Minibinder design against an MmcQ-like protein

A loop phenylalanine stands out in this site on the MmcQ-like protein from Actinomycetes. Nearby strands add valine and isoleucine side chains to a nonpolar surface, bordered by histidines, a tyrosine and several basic residues. A helical minibinder of 91 residues was edited against this site, with each trial applying a few swaps to the working design, meaning the best one so far. Every gain, loss or tie described here, like every structure, was estimated by computation rather than measured.

Target sequence: MTPQELSECALELPGTLDDEAFGPGATVFKVEGKVFAILQDETDSQPAQVTLKCAPDLALHLRDQYPAVGPGYHVNKRHWNTVVLDSTIPSPEVREMVEHSWDRVVAGMTKAARDRLTLQRG

Starting binder sequence: MSKKEELKKRAREPFLIILPSAVYLKQVDAEEANDEGYNPKETKKTIKEGIKELEKLKKELKEELEKEEDPEVEKLYKAVKKVIKKAKKVL

Predicted complex (target, then binder):
């Protein structure tokens, strides 16, 4: 999955907005003001990567299953993974990781926030 | 490598470090806050170090703009200023 394809996948999720909040080369994807994906462009020293929230047990399983999956970069390492976008993980599986992150963030929201998302769906 | 390209490269690492650190610091939920690895003091230290590097870069960018107008250098200068301001608000 390319960084562009990841961005498109994230933006398809209900209530998602993107933002280059901290300058060029990095995009955050938010739902109800909460970040669920941090997409960071390739640099000379780092490949393109996305940081996603994940249930702690699943996070460990994904790290064991995929060399491209590691502990979250500068975030909580138990609850976030960083996924290198080097095309070694099948695109459908990366989509599932993005959707899972959105689900985890939404599940941690107040009832009022979840209700606003439902109203936007009509 | 031109001076402009050198300055662009120097901005990348601080931007890549500050963003996730700031997201984590502002967005930690109760589950994450109770986690043994939660360390907001170290996260703030990481952000402060990144700001220090960006302050040095900001000065050099201003000096380059005083020598010659350049839209790409001006764009980077404005981006660096914005990131410093946002990062300081998180502290």
């Amino acid at each position: 999955m390319t960084p562009q394809e990841l961005s498109e996948c994230a933006l398809e999720l209900p209530g998602t907005l993107d933002d280059e909040a901290f300058g060029p080369g990095a995009t955050v994807f938010k739902v109800e003001g909460k970040v669920f994906a941090i997409l960071q462009d390739e640099t000379d020293s780092q490949p393109a990567q996305v940081t996603l929230k994940c249930a702690p047990d699943l996070a460990l399983h994904l790290r064991d299953q995929y060399p491209a999956v590691g502990p979250g970069y500068h975030v909580n390492k138990r609850h976030w993974n960083t996924v290198v976008l080097d095309s070694t993980i099948p695109s459908p599986e990366v989509r599932e990781m993005v959707e899972h992150s959105w689900d985890r963030v939404v599940a941690g929201m107040t009832k009022a926030a979840r209700d606003r998302l439902t109203l936007q769906r009509g | 490598m031109s001076k402009k390209e050198e300055l662009k490269k120097r901005a990348r690492e601080p931007f890549l470090i500050i963003l996730p650190s700031a997201v984590y610091l502002k967005q930690v939920d109760a589950e994450e806050a109770n986690d043994e690895g939660y360390n907001p003091k170290e996260t703030k230290k990481t952000i402060k170090e990144g700001i220090k590097e960006l302050e040095k870069l900001k000065k050099e960018l201003k000096e380059e703009l005083e020598k010659e107008e350049d839209p790409e250098v001006e764009k980077l200068y404005k981006a660096v200023k914005k990131v410093i301001k946002k990062a300081k608000k998180v502290l």

In the starting model, the binder's first helix lay across target F22, V28, V35, I38 and H74. The acidic loop after it faced target K53, R78 and R104, and the third helix also reached target F22. All swaps below refer to binder positions.

Trial 1 made E31G and A87G, and next to the starting design this variant was predicted to bind worse. Binder E31, in the acidic loop, had rested against target H79 and formed a salt bridge with target R104, while A87 in the third helix only grazed target F22. The variant could not be placed reliably on the target, so its contacts were unknown. The lost charge or a helix loosened by glycine could have been responsible. Neither swap was kept.

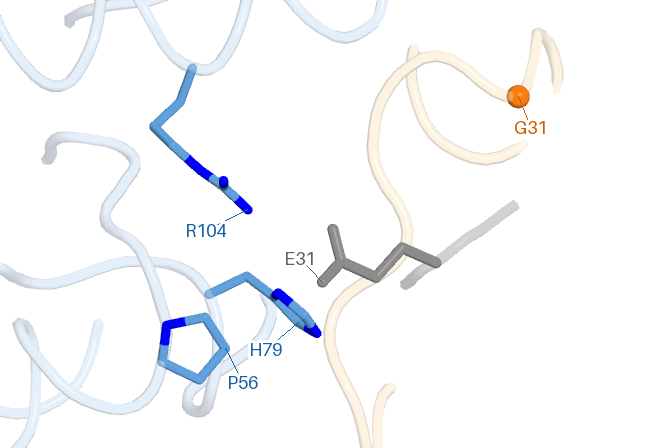
E31G overlaid on the earlier pose, with the old side chain in gray, the new residue in orange and target P56, H79 and R104 in blue. Dashes in these pictures mark polar contacts in a single prediction; the text follows the consensus of the predictions, so the two can differ.

Trial 2 made P20F and Y24M in the first helix, a pair predicted to favor complex formation greatly. Binder P20 had touched only target H74, whereas phenylalanine spread across target I38, Q40, T51, Y73, H74 and V75. Binder M24 stayed against target V75 and N76 but lacked the tyrosine's hydrogen bond to the latter. Filling a broad pocket and removing a proline from a helix probably outweighed the polar contacts lost here and elsewhere, although neither swap was tested alone. Both entered the working design.

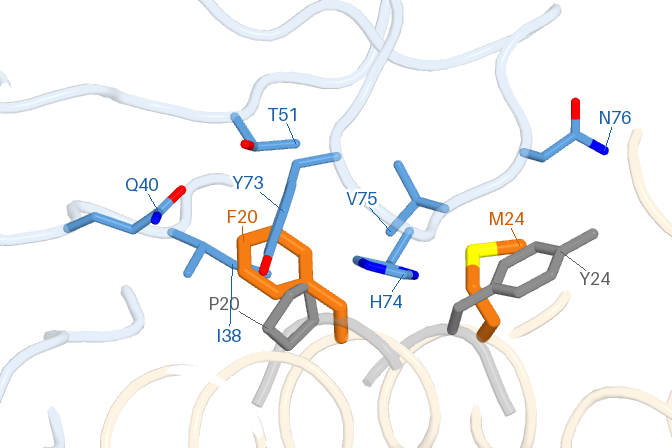
P20F and Y24M with target I38, Q40, T51, Y73, H74, V75 and N76.

Trial 3 made E13K and M24Q, giving a variant about level with the working design in modelled binding. Binder E13, in the first helix, had hydrogen-bonded to target Y73, and lysine found no lasting partner. Glutamine at binder position 24 remained against target V75 and added a hydrogen bond to the backbone of target N76. The loss and the gain may have cancelled, or both may have been small. The working design was unchanged.

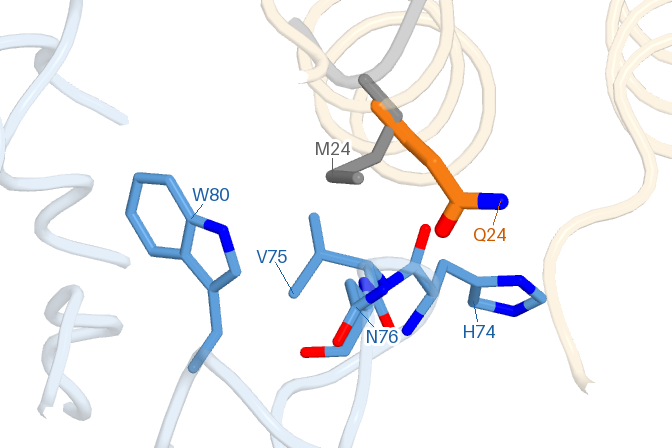
M24Q beside target H74, V75, N76 and W80.

Trial 4 made P14A, L16Q and E69P, and the computed binding outlook was roughly neutral. Binder positions 14, in the first helix, and 69, in a loop, made no lasting contact with the target before or after. Binder Q16 lay against target Q40 as leucine had, and also hydrogen-bonded to it. An amide of similar size seemed acceptable beside this polar partner, but the swaps were not carried forward.

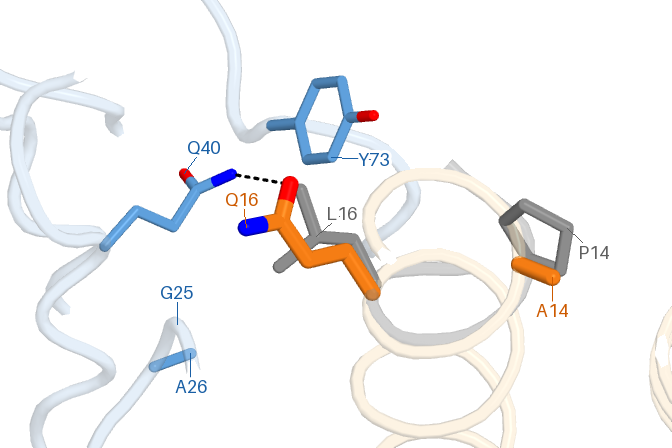
L16Q and P14A with target G25, A26, Q40 and Y73.

Trial 5 made E13R and L19I, after which the binder was expected to hold the target less strongly. Arginine only brushed target Y73, giving up the glutamate's hydrogen bond. Binder L19, in the first helix, had sat on target F22 and V28, and isoleucine kept F22 but traded V28 for I38. Isoleucine branches closer to the backbone and may have fitted this nonpolar patch less well, though its effect could not be separated from the arginine's. Both swaps were dropped.

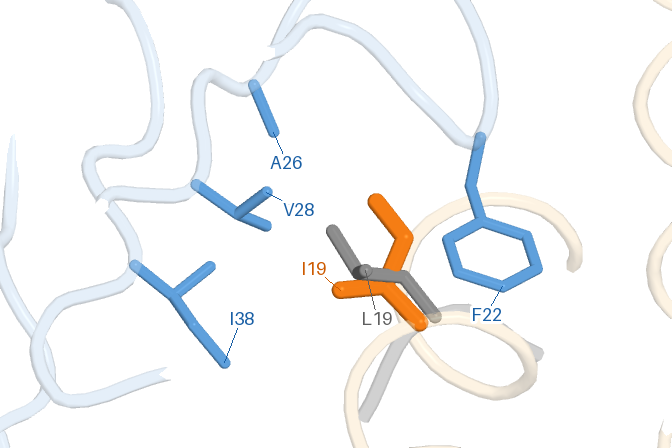
L19I among target F22, A26, V28 and I38.

Trial 6 made E13R and F20L, and predicted affinity was about maintained. Binder L20 still reached target I38, Y73, H74 and V75, though no longer Q40 or T51, suggesting that a large aliphatic side chain could do much of the ring's work. Binder R13 again only skimmed target Y73. Its presence in this neutral result hinted that L19I had been the costlier swap in trial 5. The working design retained E13 and F20.

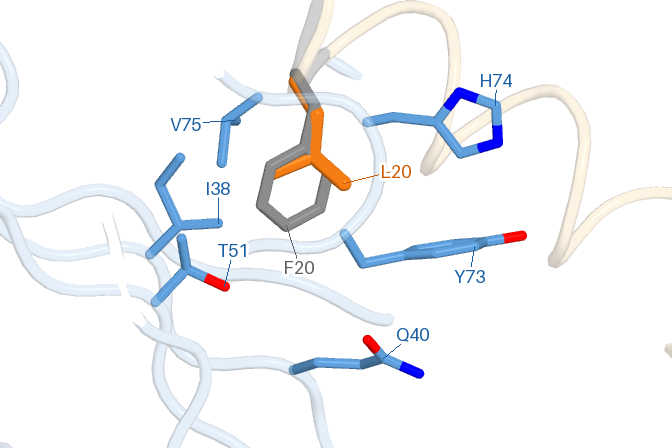
F20L with target I38, Q40, T51, Y73, H74 and V75.

Trial 7 made I18E and L19K, and compared with the working design the variant bound far worse in the model. Binder I18 and L19 had both covered target F22, with L19 also meeting target V28. No dependable arrangement of the complex emerged after the swaps. Charged groups are costly to pull out of water and bury against aromatic and aliphatic side chains, which probably explained the drop. The pair was discarded.

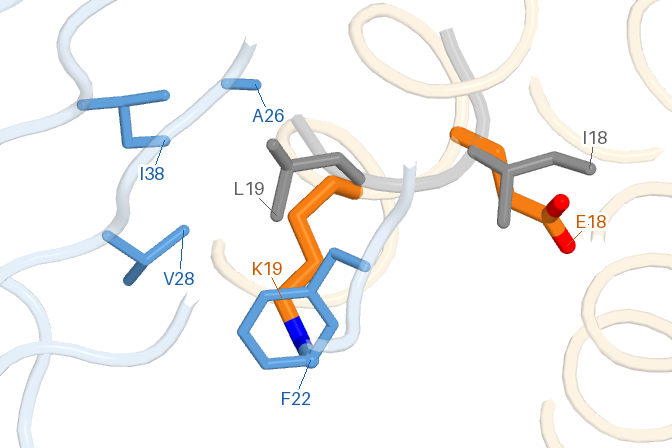
I18E and L19K with target F22, A26, V28 and I38.

Trial 8 made D29P, D35E and T43M, which together were predicted to favor complex formation. In the acidic loop, the longer E35 kept the salt bridge to target R78 and the hydrogen bond to target N76, and added a hydrogen bond to target H79. Binder P29 gave up a salt bridge with target K53, and binder E31 lost its contacts with target H79 and R104. Binder position 43, in the second helix, had no steady partner either way. Glutamate's reach or a loop stiffened by proline may have helped, but the contacts alone did not explain a net gain. All three swaps joined the working design.

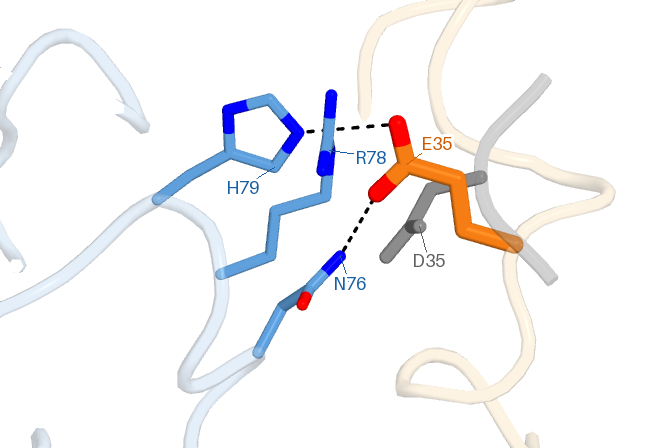
D35E beside target N76, R78 and H79.

Trial 9 made S21D and E35H, producing a much weaker predicted binder than the working design. Histidine barely reached target R78, and the glutamate's salt bridge and its hydrogen bonds to target N76 and H79 were gone. Binder position 21, in the first helix, only grazed target H74 as either serine or aspartate, while binder E13 lost its bond to target Y73. Removing the acid opposite target R78 was a plausible cause, though aspartate may also have unsettled the helix. Neither swap was kept.

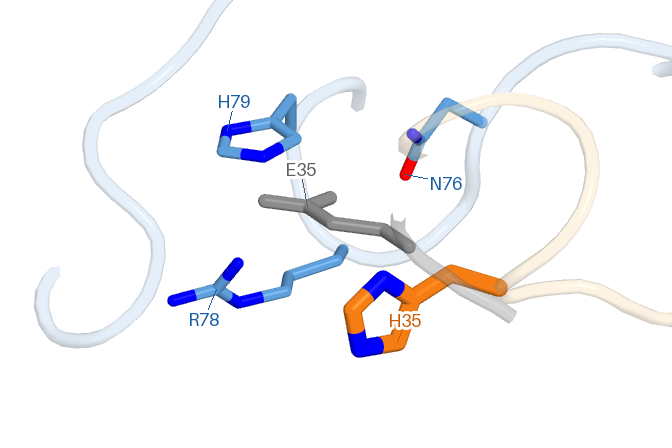
E35H beside target N76, R78 and H79.

Trial 10 made F15M, L16N and E35D, and the computed outlook for binding was strongly negative. In the first helix, F15 had lain on target G23 and P24, and L16 on target Q40, but their replacements made only glancing contacts. Binder R12 also lost its hydrogen bonds to the backbone of target G25 and D41. Binder D35 preserved the glutamate's polar bonds, though not its packing against target H79. Since aspartate had served there in earlier designs, looser helix packing seemed the likelier cause. The working design stood.

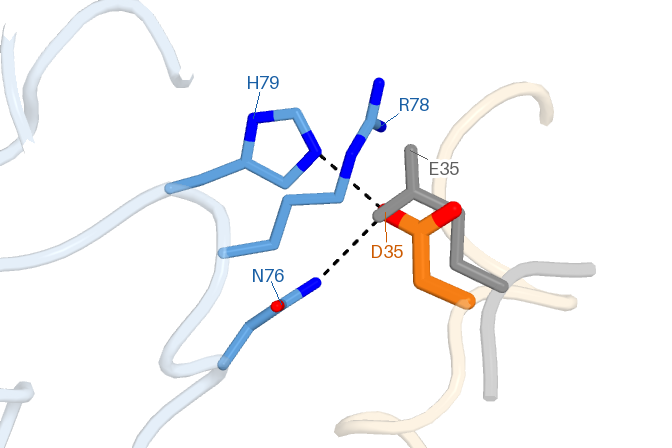
E35D with target N76, R78 and H79.

Trial 11 made F15N and E32L, and with these swaps the binder was expected to bind much less strongly. Asparagine offered only a light touch on target F22 and P24 in place of the ring's broad face. In the acidic loop, E32 had formed a salt bridge with target K53 and leaned on target H79, whereas leucine could not pair with the lysine and hardly met target N76 or H79. Either loss could have mattered, and both swaps were dropped.

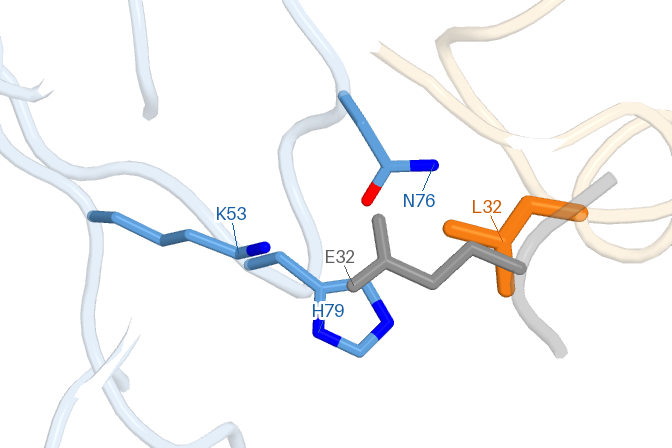
E32L with target K53, N76 and H79.

Trial 12 made F15G, I17Y and Q27R, and predicted affinity fell sharply. Along the first helix, F15 had covered target G23 and P24, I17 had met target H74, and Q27 had lain against target K34 and V35 while hydrogen-bonding to the V35 backbone. The variant's position on the target was too uncertain to show new contacts. Glycine removed a packing surface, tyrosine added bulk, and arginine may have been repelled by target K34, but their shares were unknown. None was carried forward.

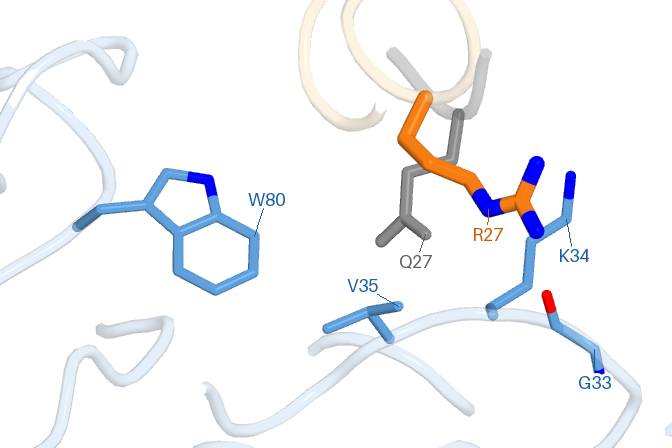
Q27R overlaid on the earlier pose, with target G33, K34, V35 and W80.

Trial 13 made Q27I and E32T, and against the working design the variant was modelled to bind far worse. Binder I27 met target W80 instead of K34 and V35, and its side chain could not hydrogen-bond to the target backbone. Binder T32 touched target N76 but lost the salt bridge to target K53. The new packing apparently did not repay the loss of these specific polar bonds, and the pair was discarded.

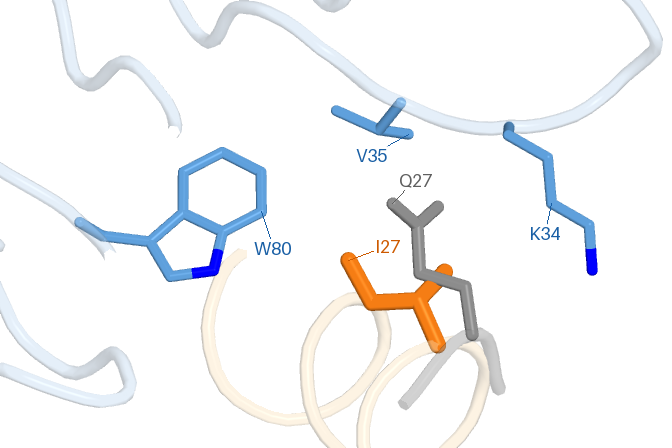
Q27I beside target K34, V35 and W80.

Trial 14 made R12S and F20V, which were predicted to disfavor complex formation heavily. Binder R12 had stretched from the first helix to the backbone of target G25 and D41 and rested on target T43, while serine merely brushed that threonine. Binder V20 retained only target H74 and V75, losing even the target I38 and Y73 contacts that leucine had preserved. Both replacements were probably too short for their sites. The working design kept R12 and F20.

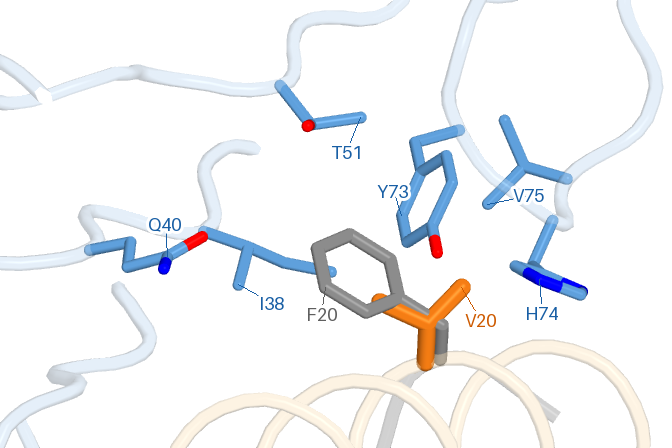
F20V with target I38, Q40, T51, Y73, H74 and V75.

Trial 15 made L16Y, A22G and E35G, giving a far weaker binder than the working design in the computation. Binder Y16 kept target Q40 and added target Y73, but binder R12 lost its bonds to the target backbone, as it had in the variant carrying L16N. The glycines removed the contact of binder A22, in the first helix, with target F22 and those of binder E35 with target N76, R78 and H79. These losses and a more flexible backbone probably exceeded anything the tyrosine offered. No swap was kept.

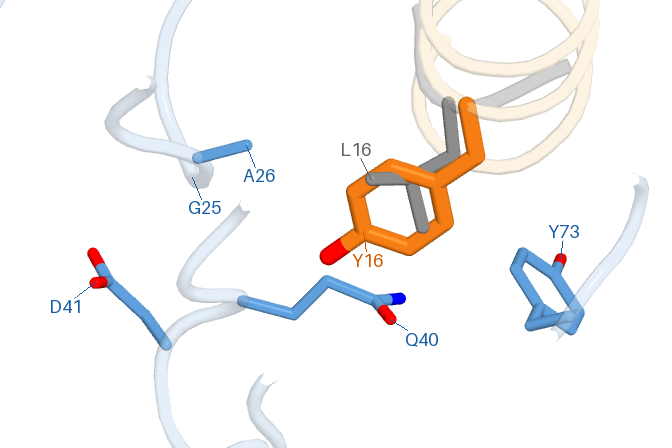
L16Y with target G25, A26, Q40, D41 and Y73.

Trial 16 made M24W and V83D, and the predicted binding outlook was very unfavorable. Binder M24, which by then lay on target V75 and W80, gave way to a tryptophan against target H74, V75 and N76, and binder E35 lost its hydrogen bond to target N76. In the third helix, D83 gained a hydrogen bond to the backbone of target G23 but put a charge against target F22, where valine had been. That mismatch or crowding by the tryptophan could have caused the decline. Both swaps were dropped.

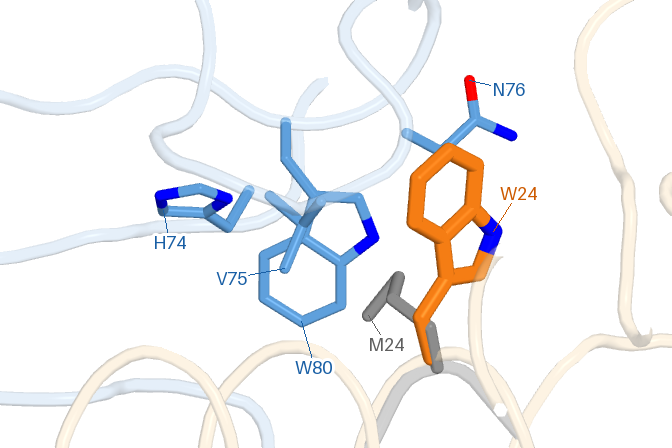
M24W beside target H74, V75, N76 and W80.

Trial 17 made M24Q and G37S, after which the binder was expected to bind more strongly. Binder Q24 preserved the packing on target V75 and W80 and hydrogen-bonded to the backbone of target N76. In the loop, binder G37 had scarcely reached target N76, whereas serine hydrogen-bonded to it and rested against target R78, although binder E35 lost its own bond to N76. Because M24Q had been part of a neutral pair in trial 3, the gain may have come from the serine or from the two together. Both were kept.

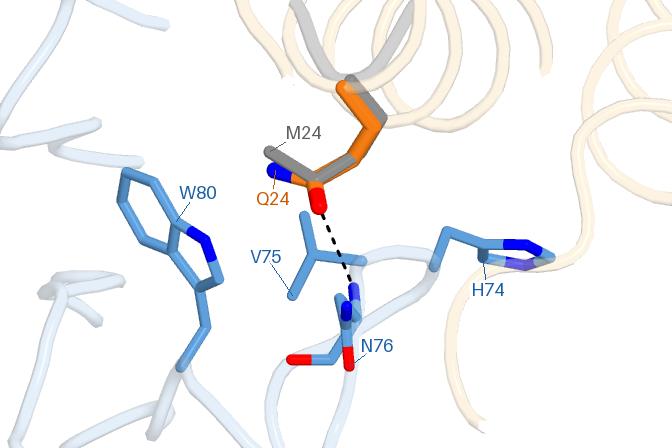
M24Q with target H74, V75, N76 and W80.

The trial 17 design was the best overall and was predicted to bind far better than the start, with a confidently modelled interface. It carried P20F, Y24Q, D29P, D35E, G37S and T43M.

Final binder sequence: MSKKEELKKRAREPFLIILFSAVQLKQVPAEEANEESYNPKEMKKTIKEGIKELEKLKKELKEELEKEEDPEVEKLYKAVKKVIKKAKKVL

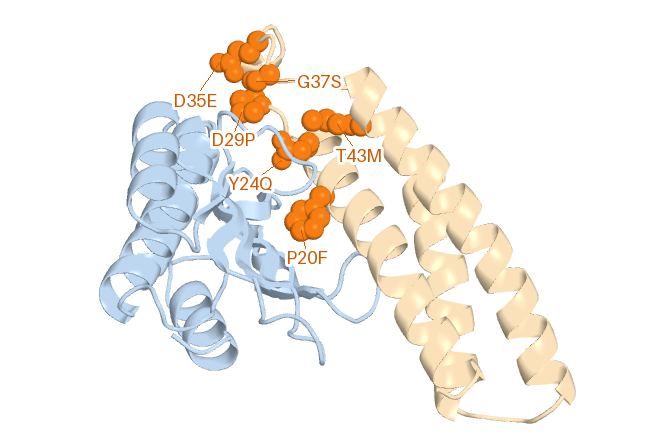
The whole final complex, with the target in pale blue, the binder in pale orange and side chains that differ from the start as orange spheres.

The predictions favored a nonpolar helix face bordered by well-placed polar groups, though swaps always came in sets and single-position preferences remained inferences. Binder position 20 called for a large hydrophobic side chain, phenylalanine or leucine, reaching target I38, Y73, H74 and V75. Target F22 was best covered by nonpolar residues at binder positions 18, 19, 22 and 83, with binder F15 on target P24 and leucine or glutamine at position 16. Around that core, the favored design used R12, Q24 and Q27 to hydrogen-bond to the target backbone, E32 and E35 to pair with target K53 and R78, and S37 to bond to target N76. The predictions argued against charges beside target F22, smaller replacements for binder R12 or F15, valine at 20, tryptophan at 24, glycines in the contacting helices, and giving up the glutamine at 27 or the acids at 32 and 35.